Q: The target is a cation transporter from Desulfuromonadales, or possibly one domain of it.

Target sequence: MTETRKRQAITELFRVADYARIAHHIRGRIRIKFPLAAKKGLADIALESLAGQLPGVQHYRINGKNGSLVIDYDPAVIPCQMWERIINSAPEGRPALAEELLSIWTHSLEGEQA

Starting nanobody, numbered sequentially: QVQLQESGGGLVQAGGSLRLSCAASGRNVDKYGMGWFRQAPGKEREFVATVNAFFGTTVYADFVKGRFTLSRDNAKNMVYLQMNSLKPEDTAVYYCGAAGLSGSLRDPETYTYWGQGTQVTVSS

Co-folded model of the target and the binder:
């Protein structure tokens, strides 16, 4: 996965984060909820492909009826605090957070996803 | 790996209808956003309609204007495009795609799996 595509994915991740709420989070597993407005606001995003391509994501499950996304991840690859920082990010902090996430992605021990 | 096969194309008079089908096979095919694109000779592949796998929400190109309806049957791994009020300008090869990359579902570069296409010809 090229740096350009990683940067595009991170931009999309922040757009997703604008709708996302953490419903439950333990080390290695996060449940994210989306309000009804996300159905229209994120309709043109390949959200499943985005979730599967993020560094350290091992498995994910969706329930579109409830607007629920559960992600199992490797905390050694992506720190658990990173999920909360992304979802709670203000626009002013996003450029620095994007570079931090890109660094994690580039140096991931799991390597590039197909 | 995902395999896609379109069917249902043909010759129809202006004002007529066709229903295109896309049969998907492979692992986790229900987890992909799916889209219909079209390509006329000498033109680039053009977005027609897509469905988001997570929410099940459909998005249509502006030129569709209510004439086409995308539907998805995950139990059969089928995606359909019902095409009504067809015009000669709808003449093209129609392709079914599955989104294997992150990105916009309107963008053909987001789609890593494609069928071989089905010809739709609308005569005046």
């Amino acid at each position: 996965m090229t740096e350009t595509r990683k940067r595009q994915a991170i931009t999309e991740l922040f757009r997703v984060a604008d709708y996302a709420r953490i419903a439950h989070h333990i080390r290695g597993r996060i449940r994210i909820k989306f309000p009804l407005a996300a159905k229209k606001g994120l309709a043109d995003i390949a959200l499943e492909s985005l979730a599967g391509q993020l560094p350290g994501v091992q498995h994910y499950r969706i329930n579109g009826k409830n607007g629920s996304l559960v992600i199992d991840y490797d905390p050694a690859v992506i720190p658990c605090q990173m999920w909360e920082r992304i979802i709670n990010s203000a626009p002013e902090g996003r450029p620095a957070l994007a570079e931090e996430l890109l660094s994690i992605w580039t140096h991931s021990l799991e390597g590039e996803q197909a | 790996q995902v395999q896609l096969q379109e069917s249902g194309g043909g010759l129809v008079q202006a004002g007529g209808s066709l229903r295109l089908s896309c049969a998907a096979s492979g692992r986790n095919v229900d987890k992909y956003g799916m889209g219909w694109f079209r390509q006329a000779p000498g033109k680039e592949r053009e977005f027609v309609a897509t469905v988001n796998a997570f929410f099940g929400t459909t998005v249509y190109a502006d030129f569709v204007k209510g004439r086409f309806t995308l539907s998805r049957d995950n139990a059969k791994n089928m995606v359909y495009l019902q095409m009504n009020s067809l015009k000669p300008e709808d003449t093209a090869v129609y392709y079914c795609g599955a989104a294997g990359l992150s990105g916009s579902l309107r963008d053909p570069e987001t789609y890593t799996y494609w069928g071989q296409g089905t010809q739709v010809t609308v005569s005046s």

A: Every structure here is predicted, and each verdict on binding comes from scoring those models rather than from measurement.

Q: How does the nanobody mutant F55I/A99V/L105H fare? In CDR2, F55 rests against target F34, A38, K39 and L42. In CDR3, A99's backbone hydrogen-bonds to target S49, while L105 lies against target D44, I45 and A46 and shares a backbone hydrogen bond with D44.

A: Predicted affinity falls sharply, so the starting sequence remains the working design. The mutant has no reliable placement on the target, and no single mutation can be blamed.

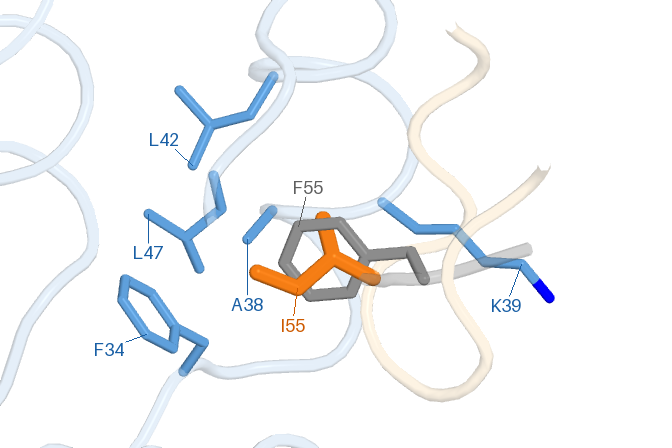
Binder F55I near target F34, A38, K39 and L42, with the old side chain gray, the new one orange and target residues blue. Dashes in these pictures mark polar contacts in a single prediction; the text follows the consensus of the predictions, so the two can differ.

Q: What about K31Q/F55D/L105T? Besides F55 and L105, it replaces K31 in CDR1, which grazes target E48 and Y60.

A: It is far inferior by the score, and its position is uncertain. Aspartate at 55 would put a charge on a largely nonpolar patch, a plausible cost, though the other mutations may also contribute.

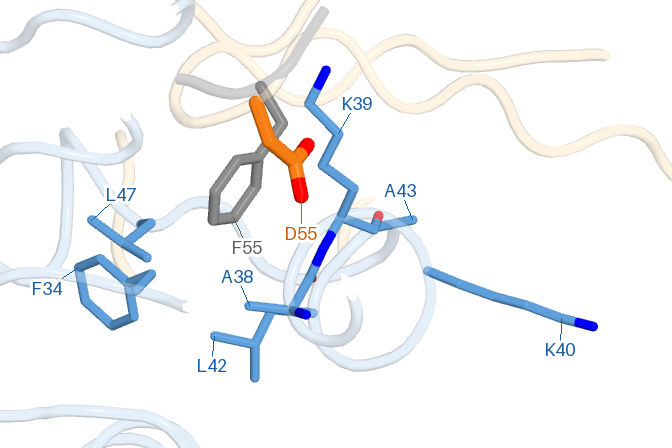
Binder F55D, overlaid on the working design's pose, near target F34, A38, K39 and L42.

Q: F55W/L101Y/L105S changes the same two contact positions, plus L101, which leans on target R5. What happens?

A: Predicted binding is greatly reduced, again without a dependable pose. Two side chains grow and one shrinks, and their effects cannot be separated.

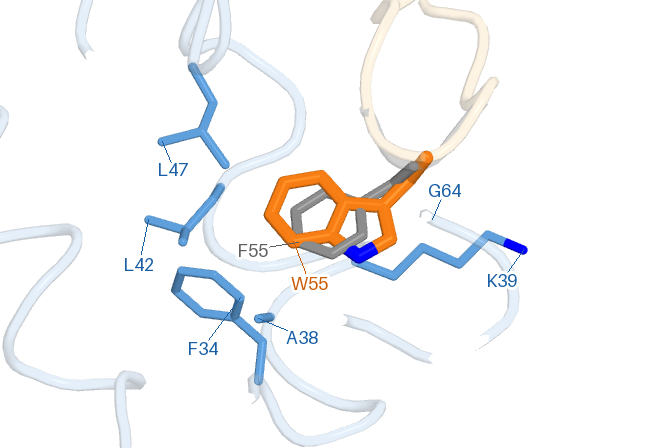
Binder F55W beside target F34, A38, K39, L42 and L47.

Q: And T57I/L105E/R106K? Binder T57 hydrogen-bonds to the backbone of target K39 and touches A43. L105 covers target D44 to A46, and R106 only brushes D44.

A: Predicted affinity falls steeply, and the binding mode is unresolved. Isoleucine lacks threonine's hydroxyl, and glutamate would sit near the like-charged target D44, so either could be costly.

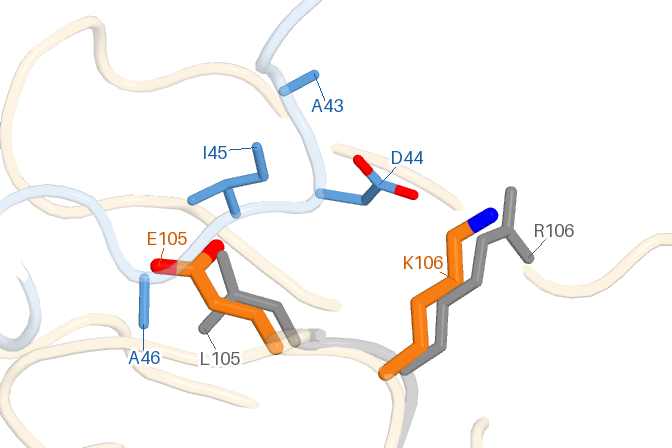
Binder L105E/R106K, overlaid on the working design's pose, beside target A43 to A46.

Q: What does N52D do alone? Binder N52, in CDR2, hydrogen-bonds to the backbone of target L42 and I45 and touches A43.

A: The mutant is much inferior by the score and finds no convincing pose. Asparagine's amide can donate hydrogen bonds to backbone carbonyls and aspartate cannot, which may matter in this sequence background.

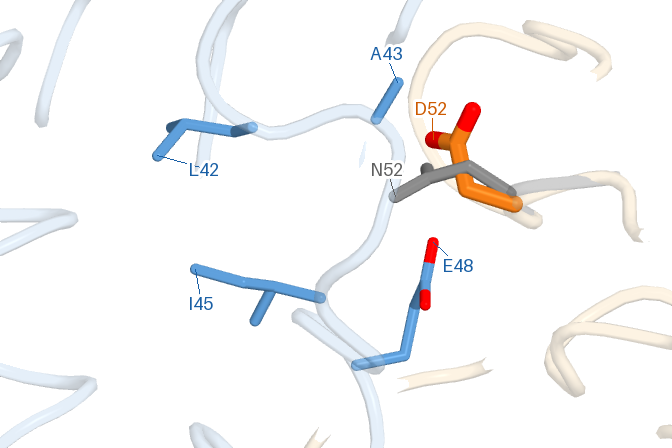
Binder N52D near target L42, A43, I45 and E48.

Q: How about S102P/R106K? Binder S102 touches target L50 and hydrogen-bonds to Q53, with backbone bonds to R5 and Q53. R106 skims target D44.

A: Predicted binding is improved, and this becomes the working design. P102 keeps the backbone bond to target R5 and nestles among M1, A9, S49, L50 and Q53, while K106 remains peripheral. Proline's ring plausibly fills this space and stiffens CDR3, although the mutations are not separated.

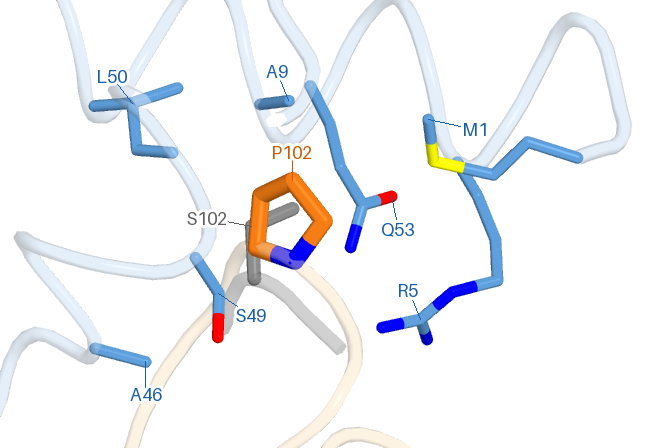
Binder S102P among target M1, R5, A9, S49, L50 and Q53.

Q: On that background, what comes of F54Y/G100D/G103R? Binder F54 sits among target F34, L47, I62, G67, S68 and L69. The backbones of G100 and G103 hydrogen-bond to target Q53 and A46, respectively.

A: There is a large fall in predicted affinity, with no trustworthy pose. A hydroxyl may not suit the mostly hydrophobic pocket, or charged side chains may disturb the loop where the glycines approach the target.

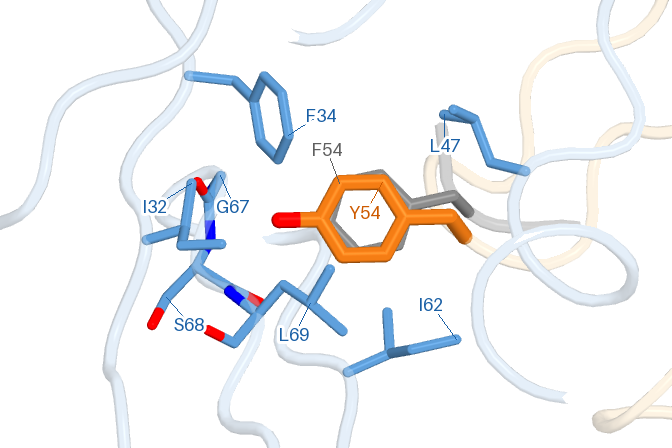
Binder F54Y near target F34, L47, I62 and L69.

Q: F54S/F55A/K106H replaces both CDR2 rings, which cover the area around target F34, and the lysine at the edge of target D44. What is the result?

A: Predicted binding is heavily reduced. S54 makes just a backbone bond to target E48, A55 touches only K39, and H106 stays marginal. Binder N52 also loses its bonds to target L42 and I45. The lost hydrophobic packing is the likeliest cause.

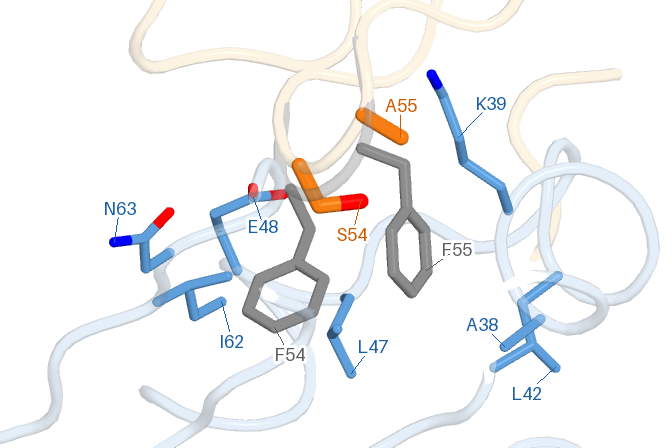
Binder F54S/F55A near target K39, L42, L47, E48 and I62.

Q: What about A99S/L105R? A99 has its backbone bond to target S49, and L105 lies along target D44 to A46.

A: By the score, it is far inferior. S99 merely grazes target A46 and S49. R105 keeps the backbone bond to target D44 and adds a bond to I45's backbone, but packs only against A46, and binder N52 loses touch with A43. The extra bond apparently fails to offset these losses.

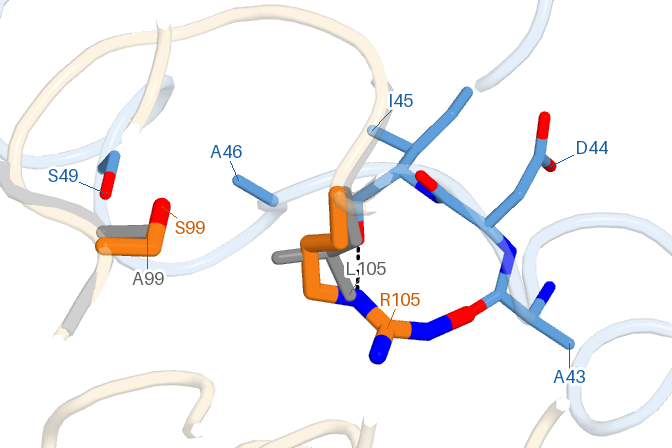
Binder A99S/L105R beside target D44, I45, A46 and S49.

Q: And L105R by itself, replacing only the leucine against target D44 to A46?

A: Predicted affinity again falls sharply, this time with no settled pose. This mutation is enough to do the damage. Despite the nearby target D44, the site seems to prefer compact nonpolar packing to an opposite charge.

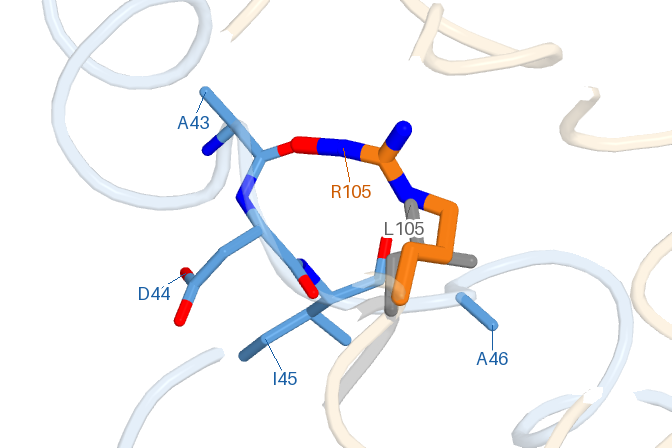
Binder L105R beside target A43 to A46.

Q: How does L101M/G103L/L105I do? L101 touches target R5, G103 shares a backbone bond with A46, and L105 covers D44 to A46.

A: Predicted binding is much reduced. M101 adds contact with target M1 and L103 with Q8, and the backbone bonds at 103 and 105 survive. However, I105 no longer packs against target I45, which may outweigh the gains.

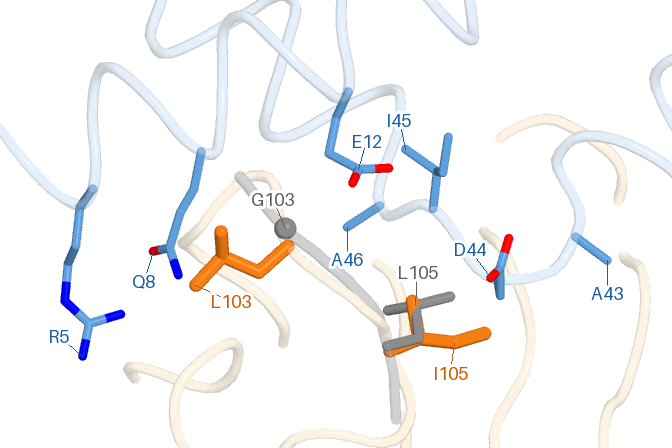
Binder G103L/L105I near target Q8, D44, I45 and A46.

Q: What happens with P102S/T110A/T112A? P102 fits among target M1, A9, S49, L50 and Q53. Binder T110 lightly touches target R5 and A46, and T112 has no consistent contact.

A: It is inferior by the score. S102 only skims target A46, S49 and Q53, and neither alanine engages. Binder L101 gains a backbone bond to target Q53 and K106 settles against D44, but CDR2 loses contacts with target L42, A43 and E48. Losing proline's packing is a reasonable explanation.

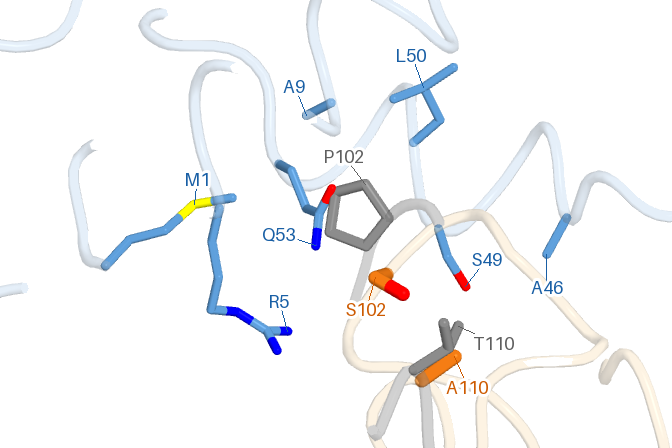
Binder P102S/T110A near target R5, A46, S49, L50 and Q53.

Q: And P102S/T112D, changing that same proline and the threonine that makes no lasting contact?

A: Predicted affinity falls here too. S102 recovers its original hydrogen bonds but packs only against target L50, and binder E109 loses a salt bridge to target R5. Both reversions point toward proline, though each also changes position 112.

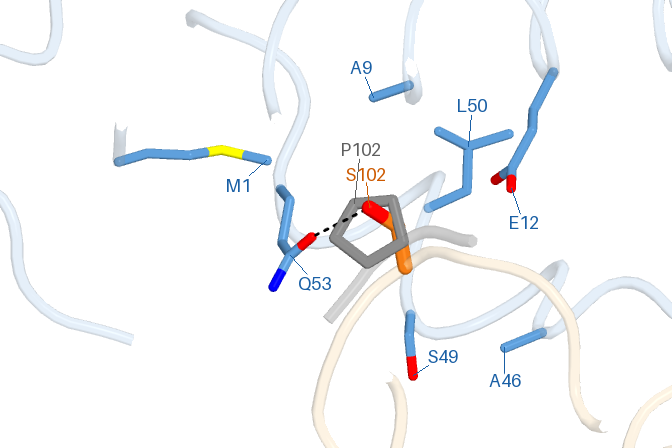
Binder P102S near target M1, A9, S49, L50 and Q53.

Q: What of N52D/L101V/K106R? N52 bonds to the backbone of target L42 and I45, L101 leans on R5, and K106 brushes D44.

A: This mutant is superior by the score and becomes the working design. D52 retains only the contact with target A43, V101 and R106 touch the target lightly, and binder F55 loses target L42. These contacts do not explain the gain. N52D alone scores far lower in the starting sequence, so its effect evidently depends on context.

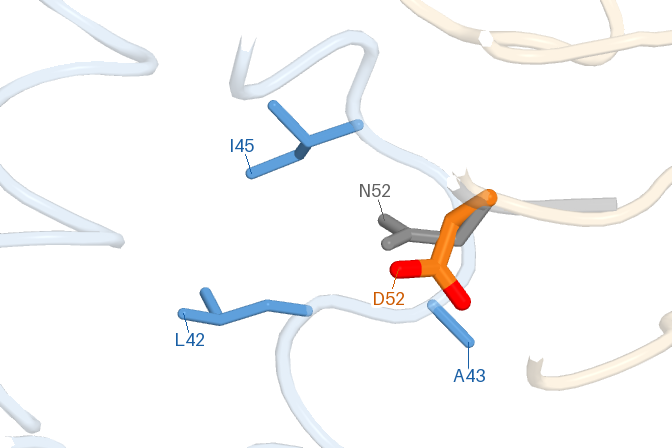
Binder N52D beside target L42, A43 and I45.

Q: From there, how does F55W/P102Y/S104Y fare? F55 now touches target F34, A38 and K39, P102 occupies its niche by L50, and S104 grazes E12 and D44.

A: Predicted binding is strongly reduced. W55 adds target L42 and A43, and both tyrosines hydrogen-bond to E12 and touch I45. Yet position 102 gives up target M1, S49 and Q53, and binder T57 loses its bond to K39. The larger rings may shift the loops out of their best fit.

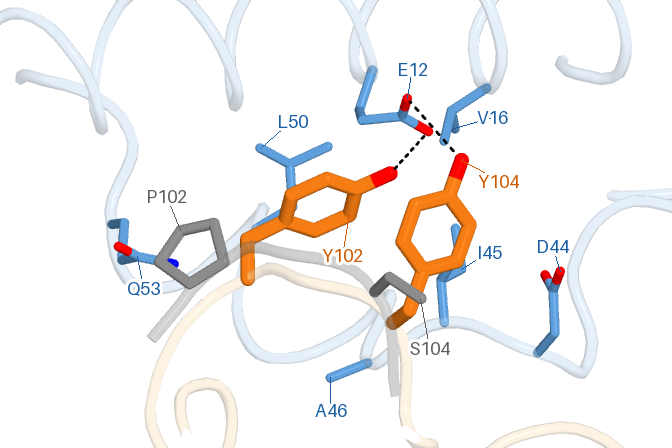
Binder P102Y/S104Y near target E12, D44, I45, A46 and L50.

Q: What about F55Y/T57V? F55 reaches target F34, A38 and K39, while T57 bonds to K39's backbone and touches A43.

A: Predicted affinity falls. Y55 trades target F34 for L42, and V57 touches K39 and A43 without the hydrogen bond. Valine resembles threonine in shape but lacks its hydroxyl, so that loss or the ring's altered packing could be responsible.

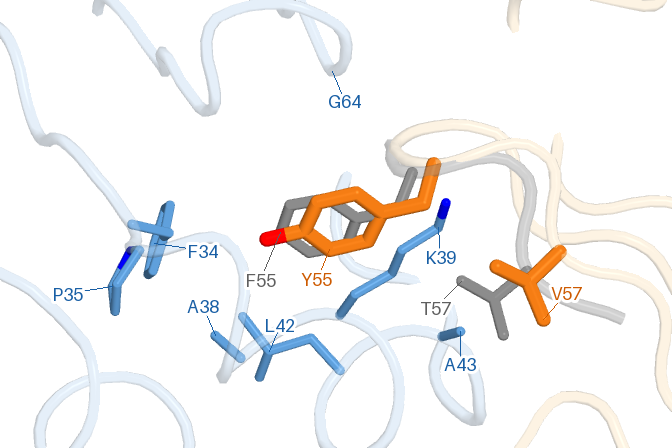
Binder F55Y/T57V near target F34, A38, K39, L42 and A43.

Q: What does L105I do alone, at the leucine lying against target D44, I45 and A46?

A: It is far inferior by the score. I105 keeps the backbone bond but loses target I45. Farther away, binder F55 loses target F34 and T57 loses its bond to K39. Isoleucine branches closer to the backbone, which suggests that shape matters here as well as hydrophobicity.

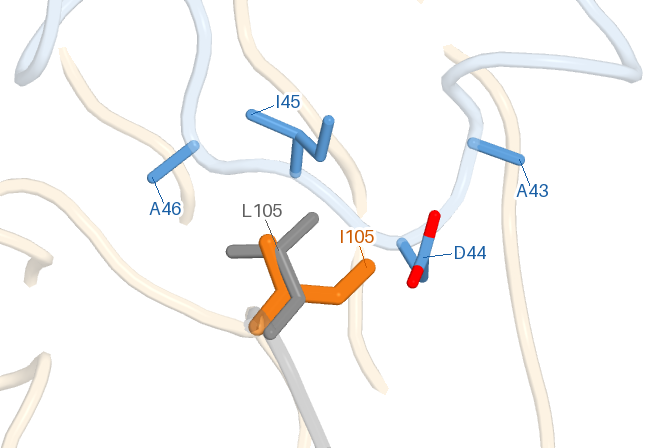
Binder L105I beside target A43 to A46.

Q: And F54W? The phenylalanine contacts target F34, L47, I62, G67, S68 and L69.

A: Predicted affinity rises, and F54W joins the working design. W54 keeps target F34, L47, I62 and L69, exchanging G67 and S68 for E48, A51 and Y60. Binder F55 gains target L47 and G64, and T57 now also rests against K39. The broader ring probably fills the pocket better and helps seat CDR2.

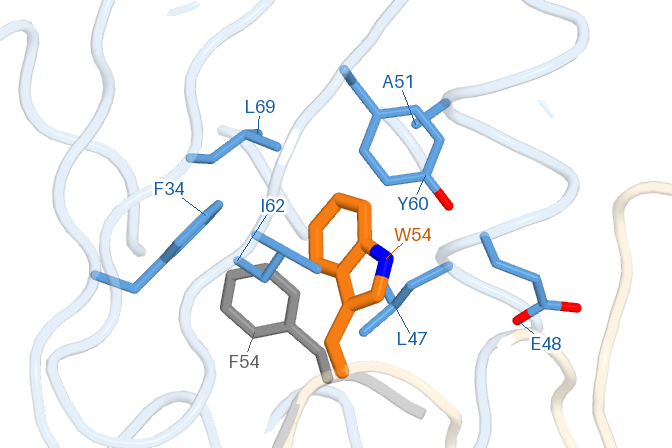
Binder F54W among target F34, L47, E48, A51, Y60, I62 and L69.

Q: How does G103P/L105T fare? G103's backbone hydrogen-bonds to target E12 and A46, and L105 lies along D44 to A46.

A: Predicted binding is greatly reduced, and no reliable pose emerges. Proline has no backbone NH to donate, and threonine offers less nonpolar surface than leucine. Either could unseat CDR3.

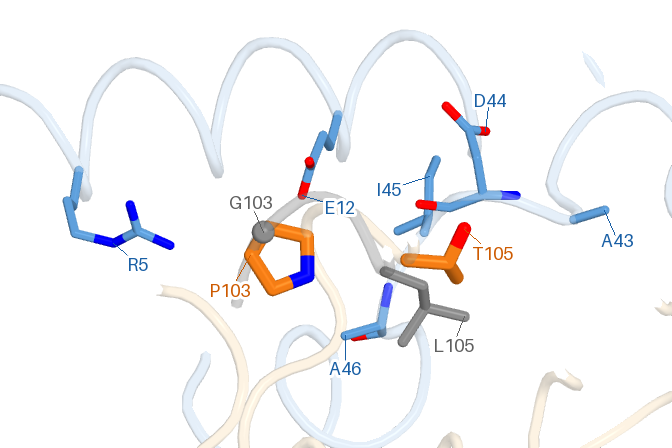
Binder G103P/L105T, overlaid on the working design's pose, near target E12, D44, I45 and A46.

Q: Which design is best overall?

A: The one carrying N52D/F54W/L101V/S102P, with position 106 back to arginine. It is far superior to the start by the score, and its interface is modelled with confidence.

Final sequence: QVQLQESGGGLVQAGGSLRLSCAASGRNVDKYGMGWFRQAPGKEREFVATVDAWFGTTVYADFVKGRFTLSRDNAKNMVYLQMNSLKPEDTAVYYCGAAGVPGSLRDPETYTYWGQGTQVTVSS

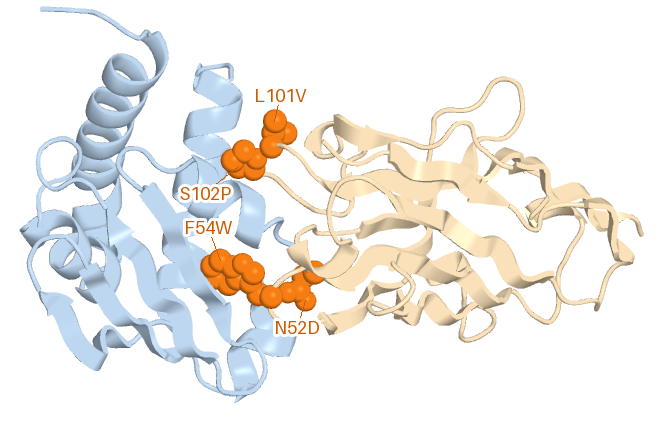
The final complex, with the target pale blue, the binder pale orange and side chains that differ from the start as orange spheres.

Q: What does this target want from a binder?

A: The predictions favor two hydrophobic anchors. One is the CDR2 aromatic pair: tryptophan at 54, in the pocket lined by target F34, L47, I62 and L69, and phenylalanine at 55, against target F34, A38 and K39. The other is leucine at CDR3 position 105, along target D44 to A46. Every mutant replacing that leucine scores far lower, even with isoleucine as the only change.

The models also favor proline at binder 102, beside target A9 and L50, and threonine at 57, bonding to target K39's backbone. Glycines at binder 100 and 103 make backbone bonds to target Q53, E12 and A46, and binder E109 pairs with target R5. Support for these is less direct, since none is changed alone, and the separate value of binder D52 and V101 is unresolved.

The predictions argue against shrinking the aromatic pair, putting charge or a different shape at 105, and adding bulk to the CDR3 tip simply to gain contacts.